# Shaping a minibinder for RPN8/RPN11

A tryptophan, set in a short helix, is the most distinctive residue at this site on the proteasome lid subunit RPN8/RPN11 from Bradyrhizobium. Around it lie loops, another helix and several arginines.

Target sequence: MAISLRCAPTLIDETLESLRKAGREGTEGVVLWLAARPLASDTAIQQVFVPEYFARKDVFRIPPSGMTALMSHLRTQKLALAAQVHSHPGRAYHSLADDAWAIVRHEGALSIVVPDFAMHATSHNFLEGSETYCLSSADKWLHVPKREISDYLRITA

Starting binder, 72 residues: DEKDKILKKMKKDFGIEDDEFIEKLKEFDINALVNLYKYLKRAQKEAAKKNPEEAKEYAEFIKNLLKLFAED

The predicted pose of the binder on its target:
């Protein structure tokens, strides 16, 4: 069954605030979008989660301690990991490092890249200004064209 | 069952013999288990590339995860 997500504008604002905080320090930020179980069509995002991550010239790596904390949080809160959102200093795209080290890795997962340290992004321009990728059954990140984005993600209350 | 299939792969690929831990893993949804499996598989691959010390670090991760869930 195909996964599609809906995310409230207030959670978009939380996402962007976290990405901009990292950007003010000159670093790429990352957040995870968590939802109620099970992930399905029209799944509401319930929480923006900032993982422990290791930032280097590579995009981001979640260390074993970060993965343990994430798994513990998912278990105790009875949530599912639905998507990740991260920022780039410049234009938005999924680099080879992003492909290799993405934290969310189930089939149908979304990975969203926000350009310019999220300096210009708002809840109103989020989908237009960002680039979205979906993980295929072949474990490859496929670009989602803007005309198709509403099949994967909608911003709604 | 999809969970049973992924858990069998985890036991085989990572040498997990603790049945109590396997039962605790069933508390996660299927996508979380797939994420965990792929995380461990990638960590195993990276450890093989770099040095045996990283392989030990990820075995220690599984052991610590066992302790955390068992005490919960």
């Amino acid at each position: 069954m195909a996964i599609s997500l809906r995310c409230a504008p207030t959670l978009i604002d939380e996402t962007l605030e976290s990405l901009r905080k990292a950007g003010r320090e000159g670093t790429e930020g990352v957040v995870l979008w968590l939802a109620a179980r099970p992930l399905a069509s029209d799944t509401a995002i319930q929480q923006v989660f900032v993982p422990e991550y290791f930032a280097r010239k590579d995009v981001f790596r979640i260390p074993p301690s970060g993965m343990t904390a994430l798994m513990s949080h998912l278990r105790t809160q009875k949530l599912a990991l639905a998507a990740q959102v991260h920022s780039h200093p410049g234009r938005a795209y999924h680099s080879l490092a992003d492909d290799a080290w993405a934290i969310v890795r189930h089939e149908g997962a979304l990975s969203i890249v926000v350009p310019d340290f999220a300096m210009h992004a708002t809840s109103h321009n989020f989908l237009e200004g960002s680039e979205t990728y979906c993980l295929s059954s072949a474990d490859k990140w496929l670009h989602v064209p803007k005309r198709e984005i509403s099949d994967y993600l909608r911003i709604t209350a | 069952d999809e969970k049973d299939k992924i858990l069998k792969k985890m036991k085989k690929d990572f040498g997990i013999e603790d049945d109590e831990f396997i039962e605790k893993l069933k508390e996660f949804d299927i996508n979380a288990l797939v994420n965990l499996y792929k995380y461990l598989k990638r960590a195993q691959k990276e450890a093989a590339k770099k040095n045996p010390e990283e392989a030990k670090e990820y075995a220690e991760f599984i052991k610590n995860l066992l302790k955390l869930f068992a005490e919960d």

All structures and binding effects here are computed predictions, not experimental findings. Each variant makes one mutation in the binder and is compared with the running best, initially the starting design.

## Around the target's Met71

The first variant has tyrosine in place of Phe28, a loop residue lying against the target's Met71 and Arg75. Once tyrosine is in the sequence, predicted affinity is lower. The ring keeps both partners, so its contacts do not explain the loss.

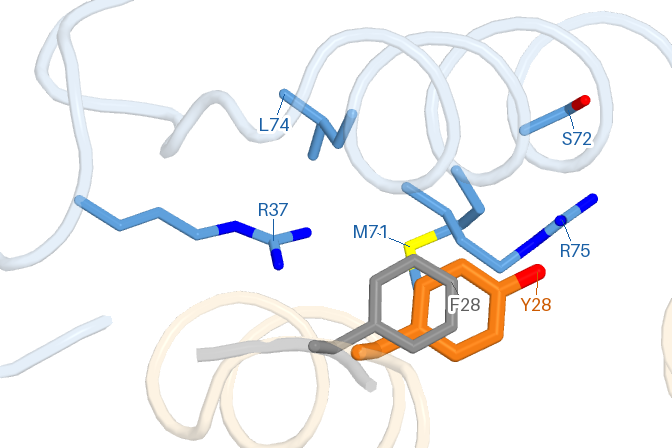
Tyrosine (orange) in place of Phe28 (gray), with target residues including Met71 and Arg75 in blue. Each close-up shows one of several predicted models, with close polar atoms joined by dashes; the text goes by what most predictions agree on, which may be fewer bonds.

Next comes valine in place of Phe69, which rests on the target's Arg75 from the binder's fourth helix. The thing to know about this mutation is that it leaves the modelled interaction about the same. Valine meets the target's Thr68 and Met71 instead, perhaps a fair exchange.

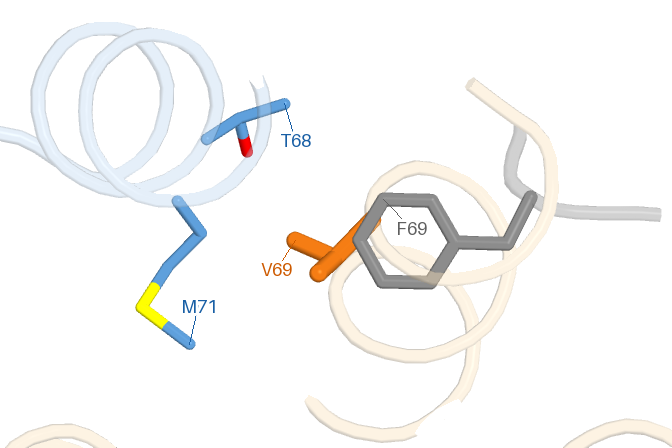
Valine in place of Phe69 near the target's Thr68 and Met71, with the old binder overlaid on the new pose.

In the third helix, Ala32 only grazes the target's Met71 and Leu74. Under asparagine in its place, predicted binding is essentially unaffected. The amide hydrogen-bonds to the target backbone at Leu79 and Leu81, which may merely repay the cost of shedding water.

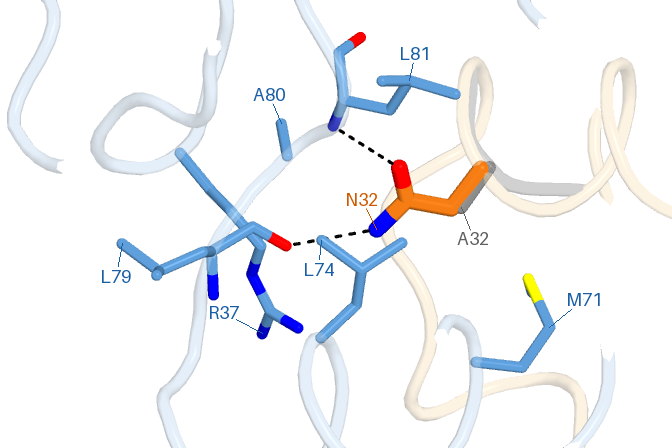
Asparagine in place of Ala32, with the target's Leu79, Ala80 and Leu81.

## The third helix and the flanking loops

The binder's Tyr39 hydrogen-bonds to the target backbone at Ile62 and Pro63 and nestles against Ile62 and Met67. Once methionine takes its place, predicted affinity is far lower. The complex can no longer be modelled reliably, suggesting that the ring, its hydroxyl or both anchor the binder.

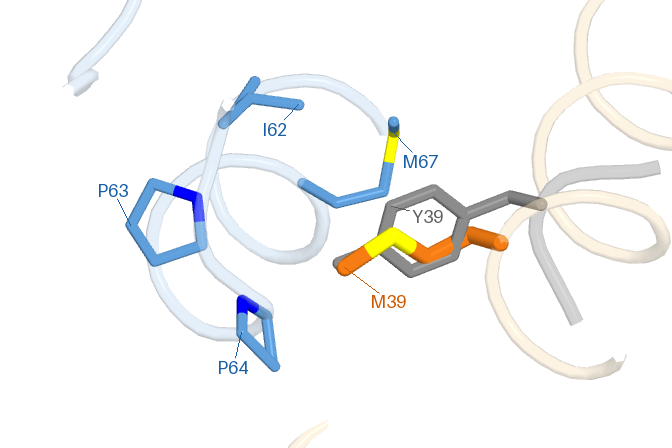
Methionine in place of Tyr39, with the target's Ile62, Pro63 and Met67.

Another variant puts tyrosine in place of Asn35, which hydrogen-bonds to the target backbone at Arg105 and His106. This weakens the predicted interaction. Tyrosine reaches the target's Met67, Leu81 and Ile103, but these nonpolar contacts apparently cannot replace the amide's bonds.

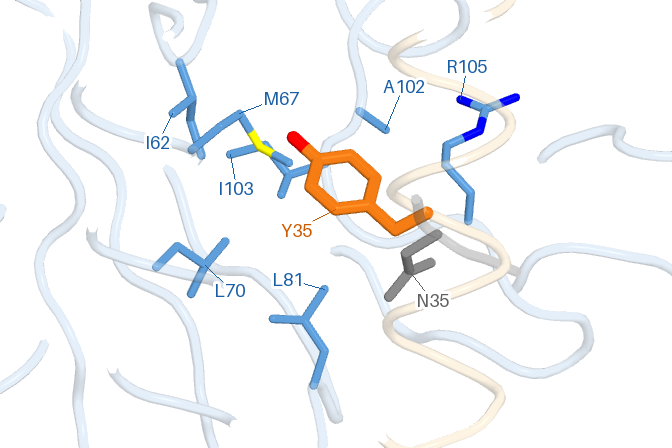
Tyrosine in place of Asn35, with the target's Met67, Leu81, Ile103 and Arg105.

The binder's terminal Asp72 forms a salt bridge with the target's Arg75. Under serine in its place, modelled binding is about the same. Serine hardly reaches the arginine, but the binder's Glu27 now leans against it and may compensate.

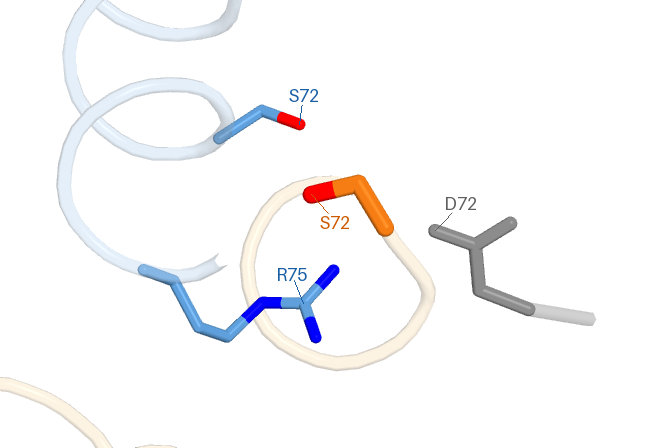
Serine in place of Asp72 near the target's Ser72 and Arg75, with the old binder overlaid on the new pose.

The binder's Lys38 lies along the target's Arg105, hydrogen-bonds to its backbone and pairs with the target's Asp139. Once tyrosine takes its place, expected affinity is lower. The ring still touches Arg105 but makes neither polar link, so it may add bulk for little return.

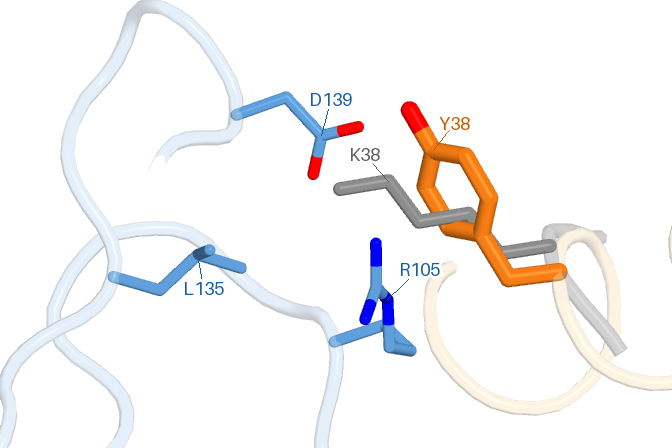
Tyrosine in place of Lys38, with the target's Arg105 and Asp139.

Glutamine in place of Phe28 revisits the contact with the target's Met71 and Arg75. It leaves the predicted interaction roughly as it was. The Met71 contact goes, while the binder's Asn31 gains a possibly offsetting hydrogen bond to the target's Leu81 backbone.

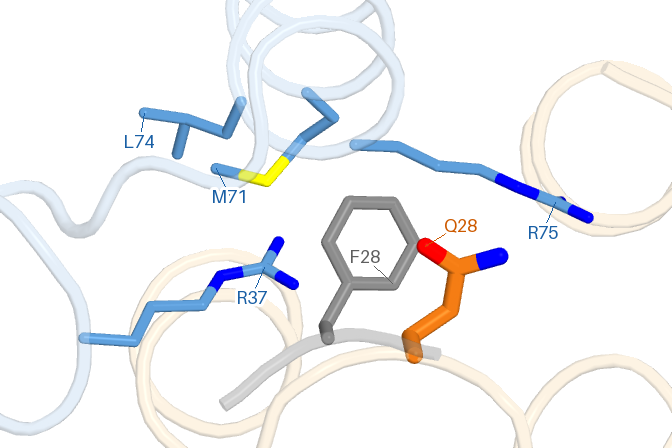
Glutamine in place of Phe28, with the target's Met71 and Arg75.

## Around the target's Pro64 and Leu81

With the starting design still the running best, the next mutation is tyrosine in place of Phe61, a fourth-helix residue touching the target's Pro64, Met67 and Thr68. Under tyrosine, predicted binding is far better. The ring lies against the target's Pro63, Pro64 and Met67 and gains a hydrogen bond to the Ile62 backbone. The added hydroxyl probably fixes an already useful ring in position. This variant becomes the running best.

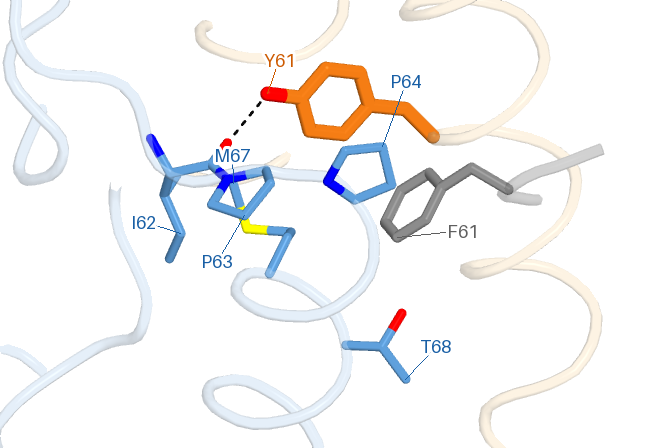
Tyrosine in place of Phe61, with the target's Ile62, Pro63, Pro64 and Met67.

In this design, the binder's Glu57 forms a salt bridge with the target's Arg56 and touches Pro64. Once phenylalanine takes its place, predicted affinity is lower. The ring finds the target's Phe54, evidently a poor substitute for the charge pair and proline contact.

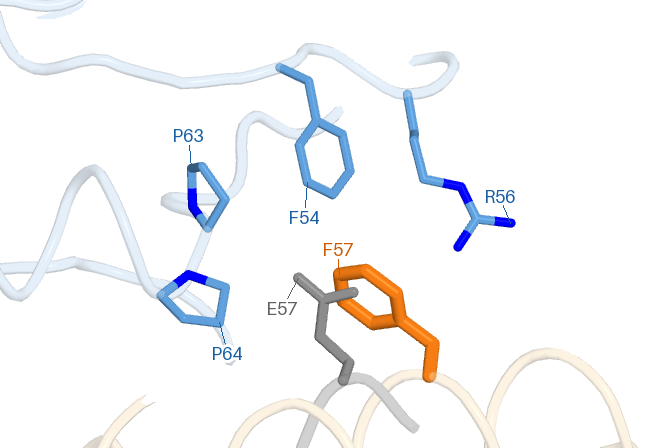
Phenylalanine in place of Glu57, with the target's Phe54, Arg56 and Pro64.

Glutamine in place of Ala32 lengthens a residue that now just brushes the target's Leu74. It leaves the modelled interaction much the same. Glutamine contacts the target's Leu74, Ala80 and Leu81 and bonds to the Leu81 backbone. As with asparagine, added contacts need not bring a net gain.

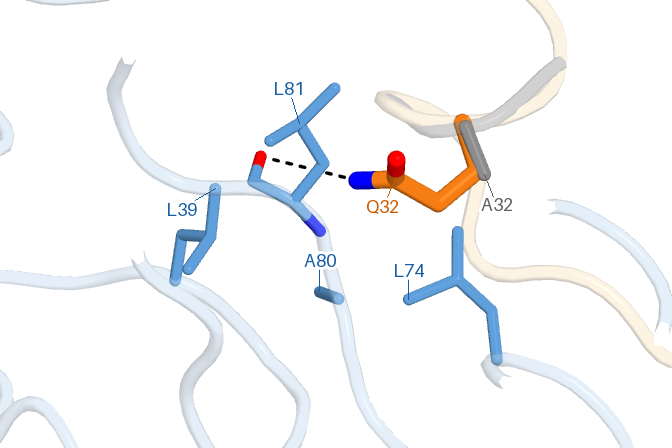
Glutamine in place of Ala32, with the target's Leu74, Ala80 and Leu81.

Glycine in place of Glu57 removes the side chain that meets the target's Arg56 and Pro64. Under glycine, predicted binding is far worse. No lasting target contact remains here. Both replacements lose the salt bridge, and glycine may also loosen the helix carrying the binder's Tyr61.

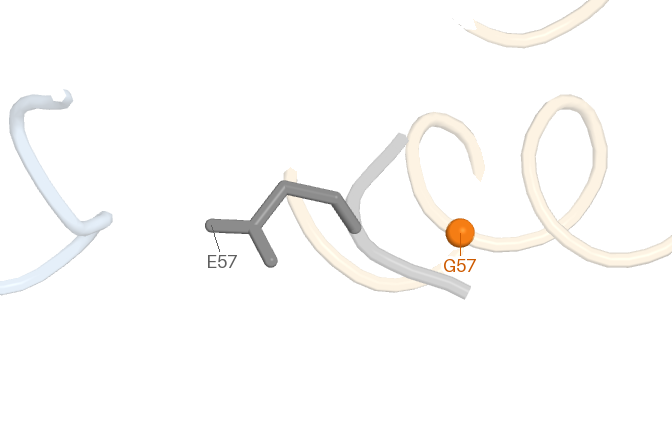
Glycine in place of Glu57, with the old binder overlaid on the new pose and no target residue near enough to draw.

Nearby, the binder's Glu54 pairs with the target's Arg61. Once lysine takes its place, computed affinity is about unchanged. Like charges now sit close together, but the binder's Glu57 picks up a salt bridge to Arg61, which may cushion the reversal.

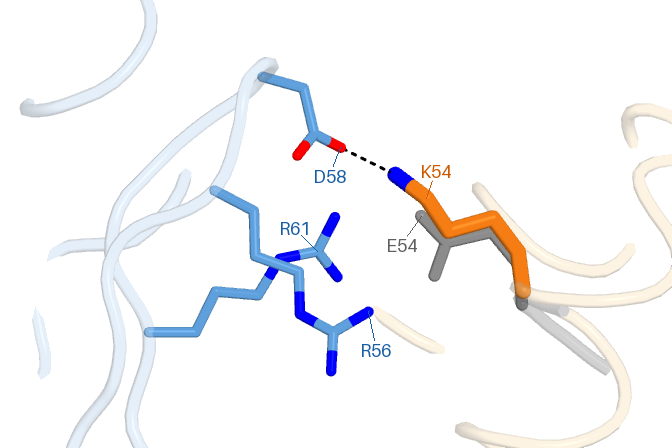
Lysine in place of Glu54, with the target's Arg56, Asp58 and Arg61.

## Beside the target's Arg105

Glycine in place of Lys38 strips away the side chain that contacts the target's Arg105 and Asp139. The thing to know about this mutation is that it strengthens the predicted interaction. Glycine scarcely touches Arg105, while the binder's Asn31 and Asn35 settle against the target's Ala80 and Leu81 respectively, with Asn31 bonding to the Leu81 backbone.

Tyrosine and glycine both forfeit the salt bridge, so size may separate them: removing bulk could let the helix seat differently. Gly38 joins Tyr61 in the running best.

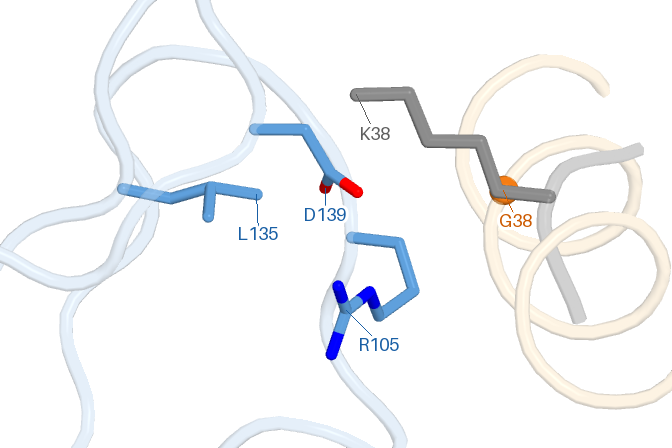
Glycine in place of Lys38, with the target's Arg105, Leu135 and Asp139.

## The helix from Thr68 to Arg75 of the target

Valine in place of Phe69 is tested again, with the phenylalanine now resting on the target's Thr68 and Met71. Under valine, predicted binding is worse. It only skims Thr68, whereas in the starting design it contacted both residues. The same mutation can evidently matter more when the surrounding fit changes.

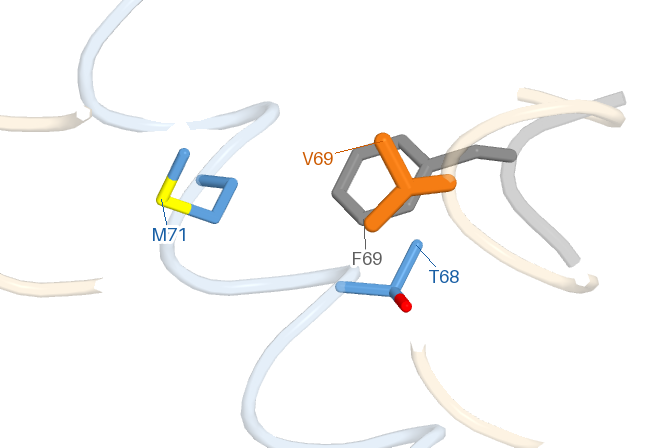
Valine in place of Phe69, with the target's Thr68 and Met71.

Tyrosine in place of Phe28 also returns, where the ring still meets the target's Met71 and Arg75. Once it is in the sequence, expected affinity is about unchanged. Both contacts persist, as they did before, leaving the difference from the earlier result unexplained.

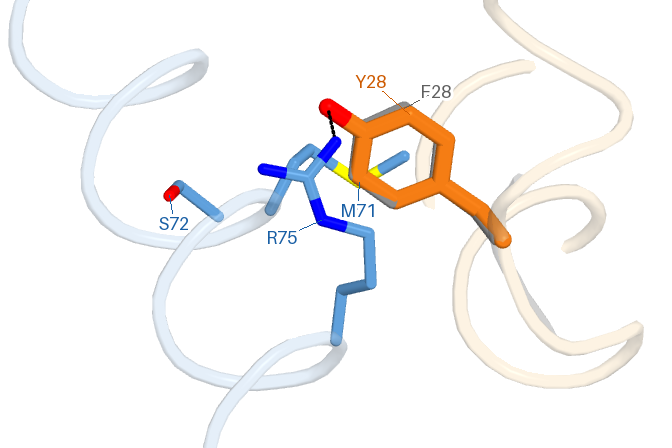
Tyrosine in place of Phe28, with the target's Met71, Ser72 and Arg75.

Serine in place of Phe69 puts a small polar group where the ring covers the target's Thr68 and Met71. It weakens the modelled interaction. Serine holds no persistent target contact, supporting the inference that this position now needs nonpolar reach.

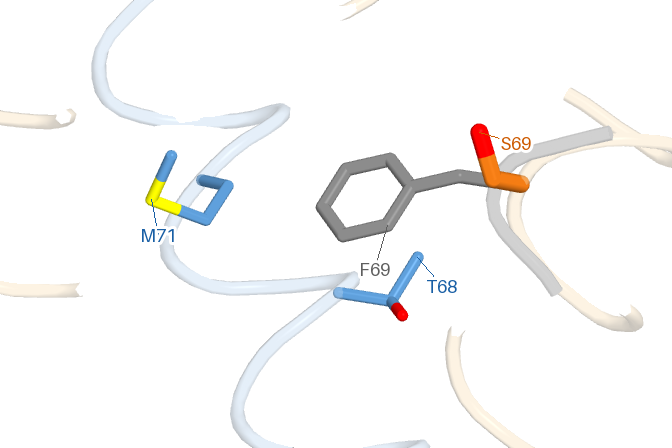
Serine in place of Phe69, with the target's Thr68 and Met71.

Leucine in place of Phe28 offers the target's Met71 and Arg75 a branched side chain instead of a ring. Under leucine, predicted binding is worse. It keeps both partners and adds the target's Leu74. However, the binder's Asp29 loses its salt bridge to the target's Arg37, and Asn31 its bond to the target's Leu81, so the cost may be indirect.

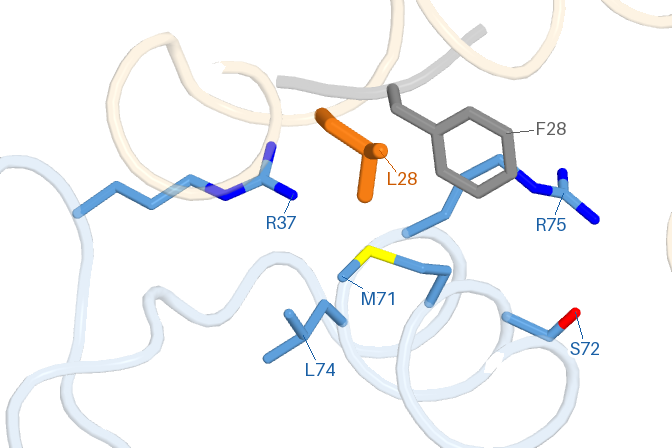
Leucine in place of Phe28, with the target's Arg37, Met71, Leu74 and Arg75.

## What the target wants

The best design carries tyrosine in place of Phe61 and glycine in place of Lys38. It is predicted to bind far better than the start, with a confidently modelled interface.

Final sequence: DEKDKILKKMKKDFGIEDDEFIEKLKEFDINALVNLYGYLKRAQKEAAKKNPEEAKEYAEYIKNLLKLFAED

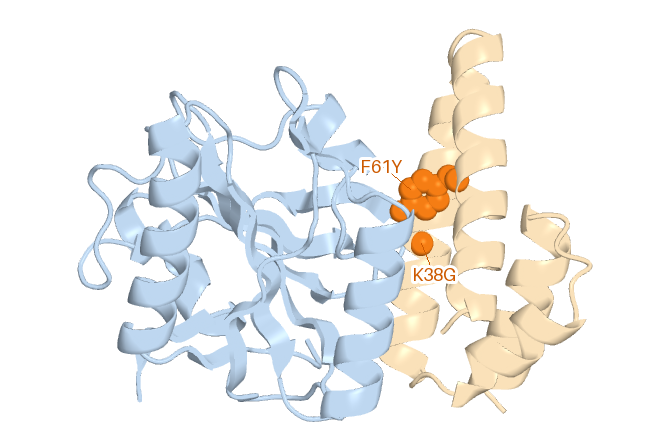
The final complex, with the target pale blue, the binder pale orange and the mutated positions shown as orange spheres.

The predictions favor tyrosines at binder positions 39 and 61. Tyr39 fits among the target's Ile62, Met67 and Trp101, while Tyr61 combines ring contact with hydrogen bonds to the target backbone at Ile62 and Pro63. They also favor the binder's Asn35 for bonding to the target's Arg105 and His106, an acidic residue at 57, and glycine at 38. In the final model, the binder's Arg42 pairs with the target's Asp139.

Against the target's Met71, phenylalanines at binder positions 28 and 69 remain the preferred choices, although 28 tolerates some alternatives. Positions 32, 54 and 72 accept the mutations tested without predicted gain. The models argue against methionine at 39, tyrosine at 35 or 38, loss of the acid at 57, and, in the final setting, leucine at 28 or a small side chain at 69.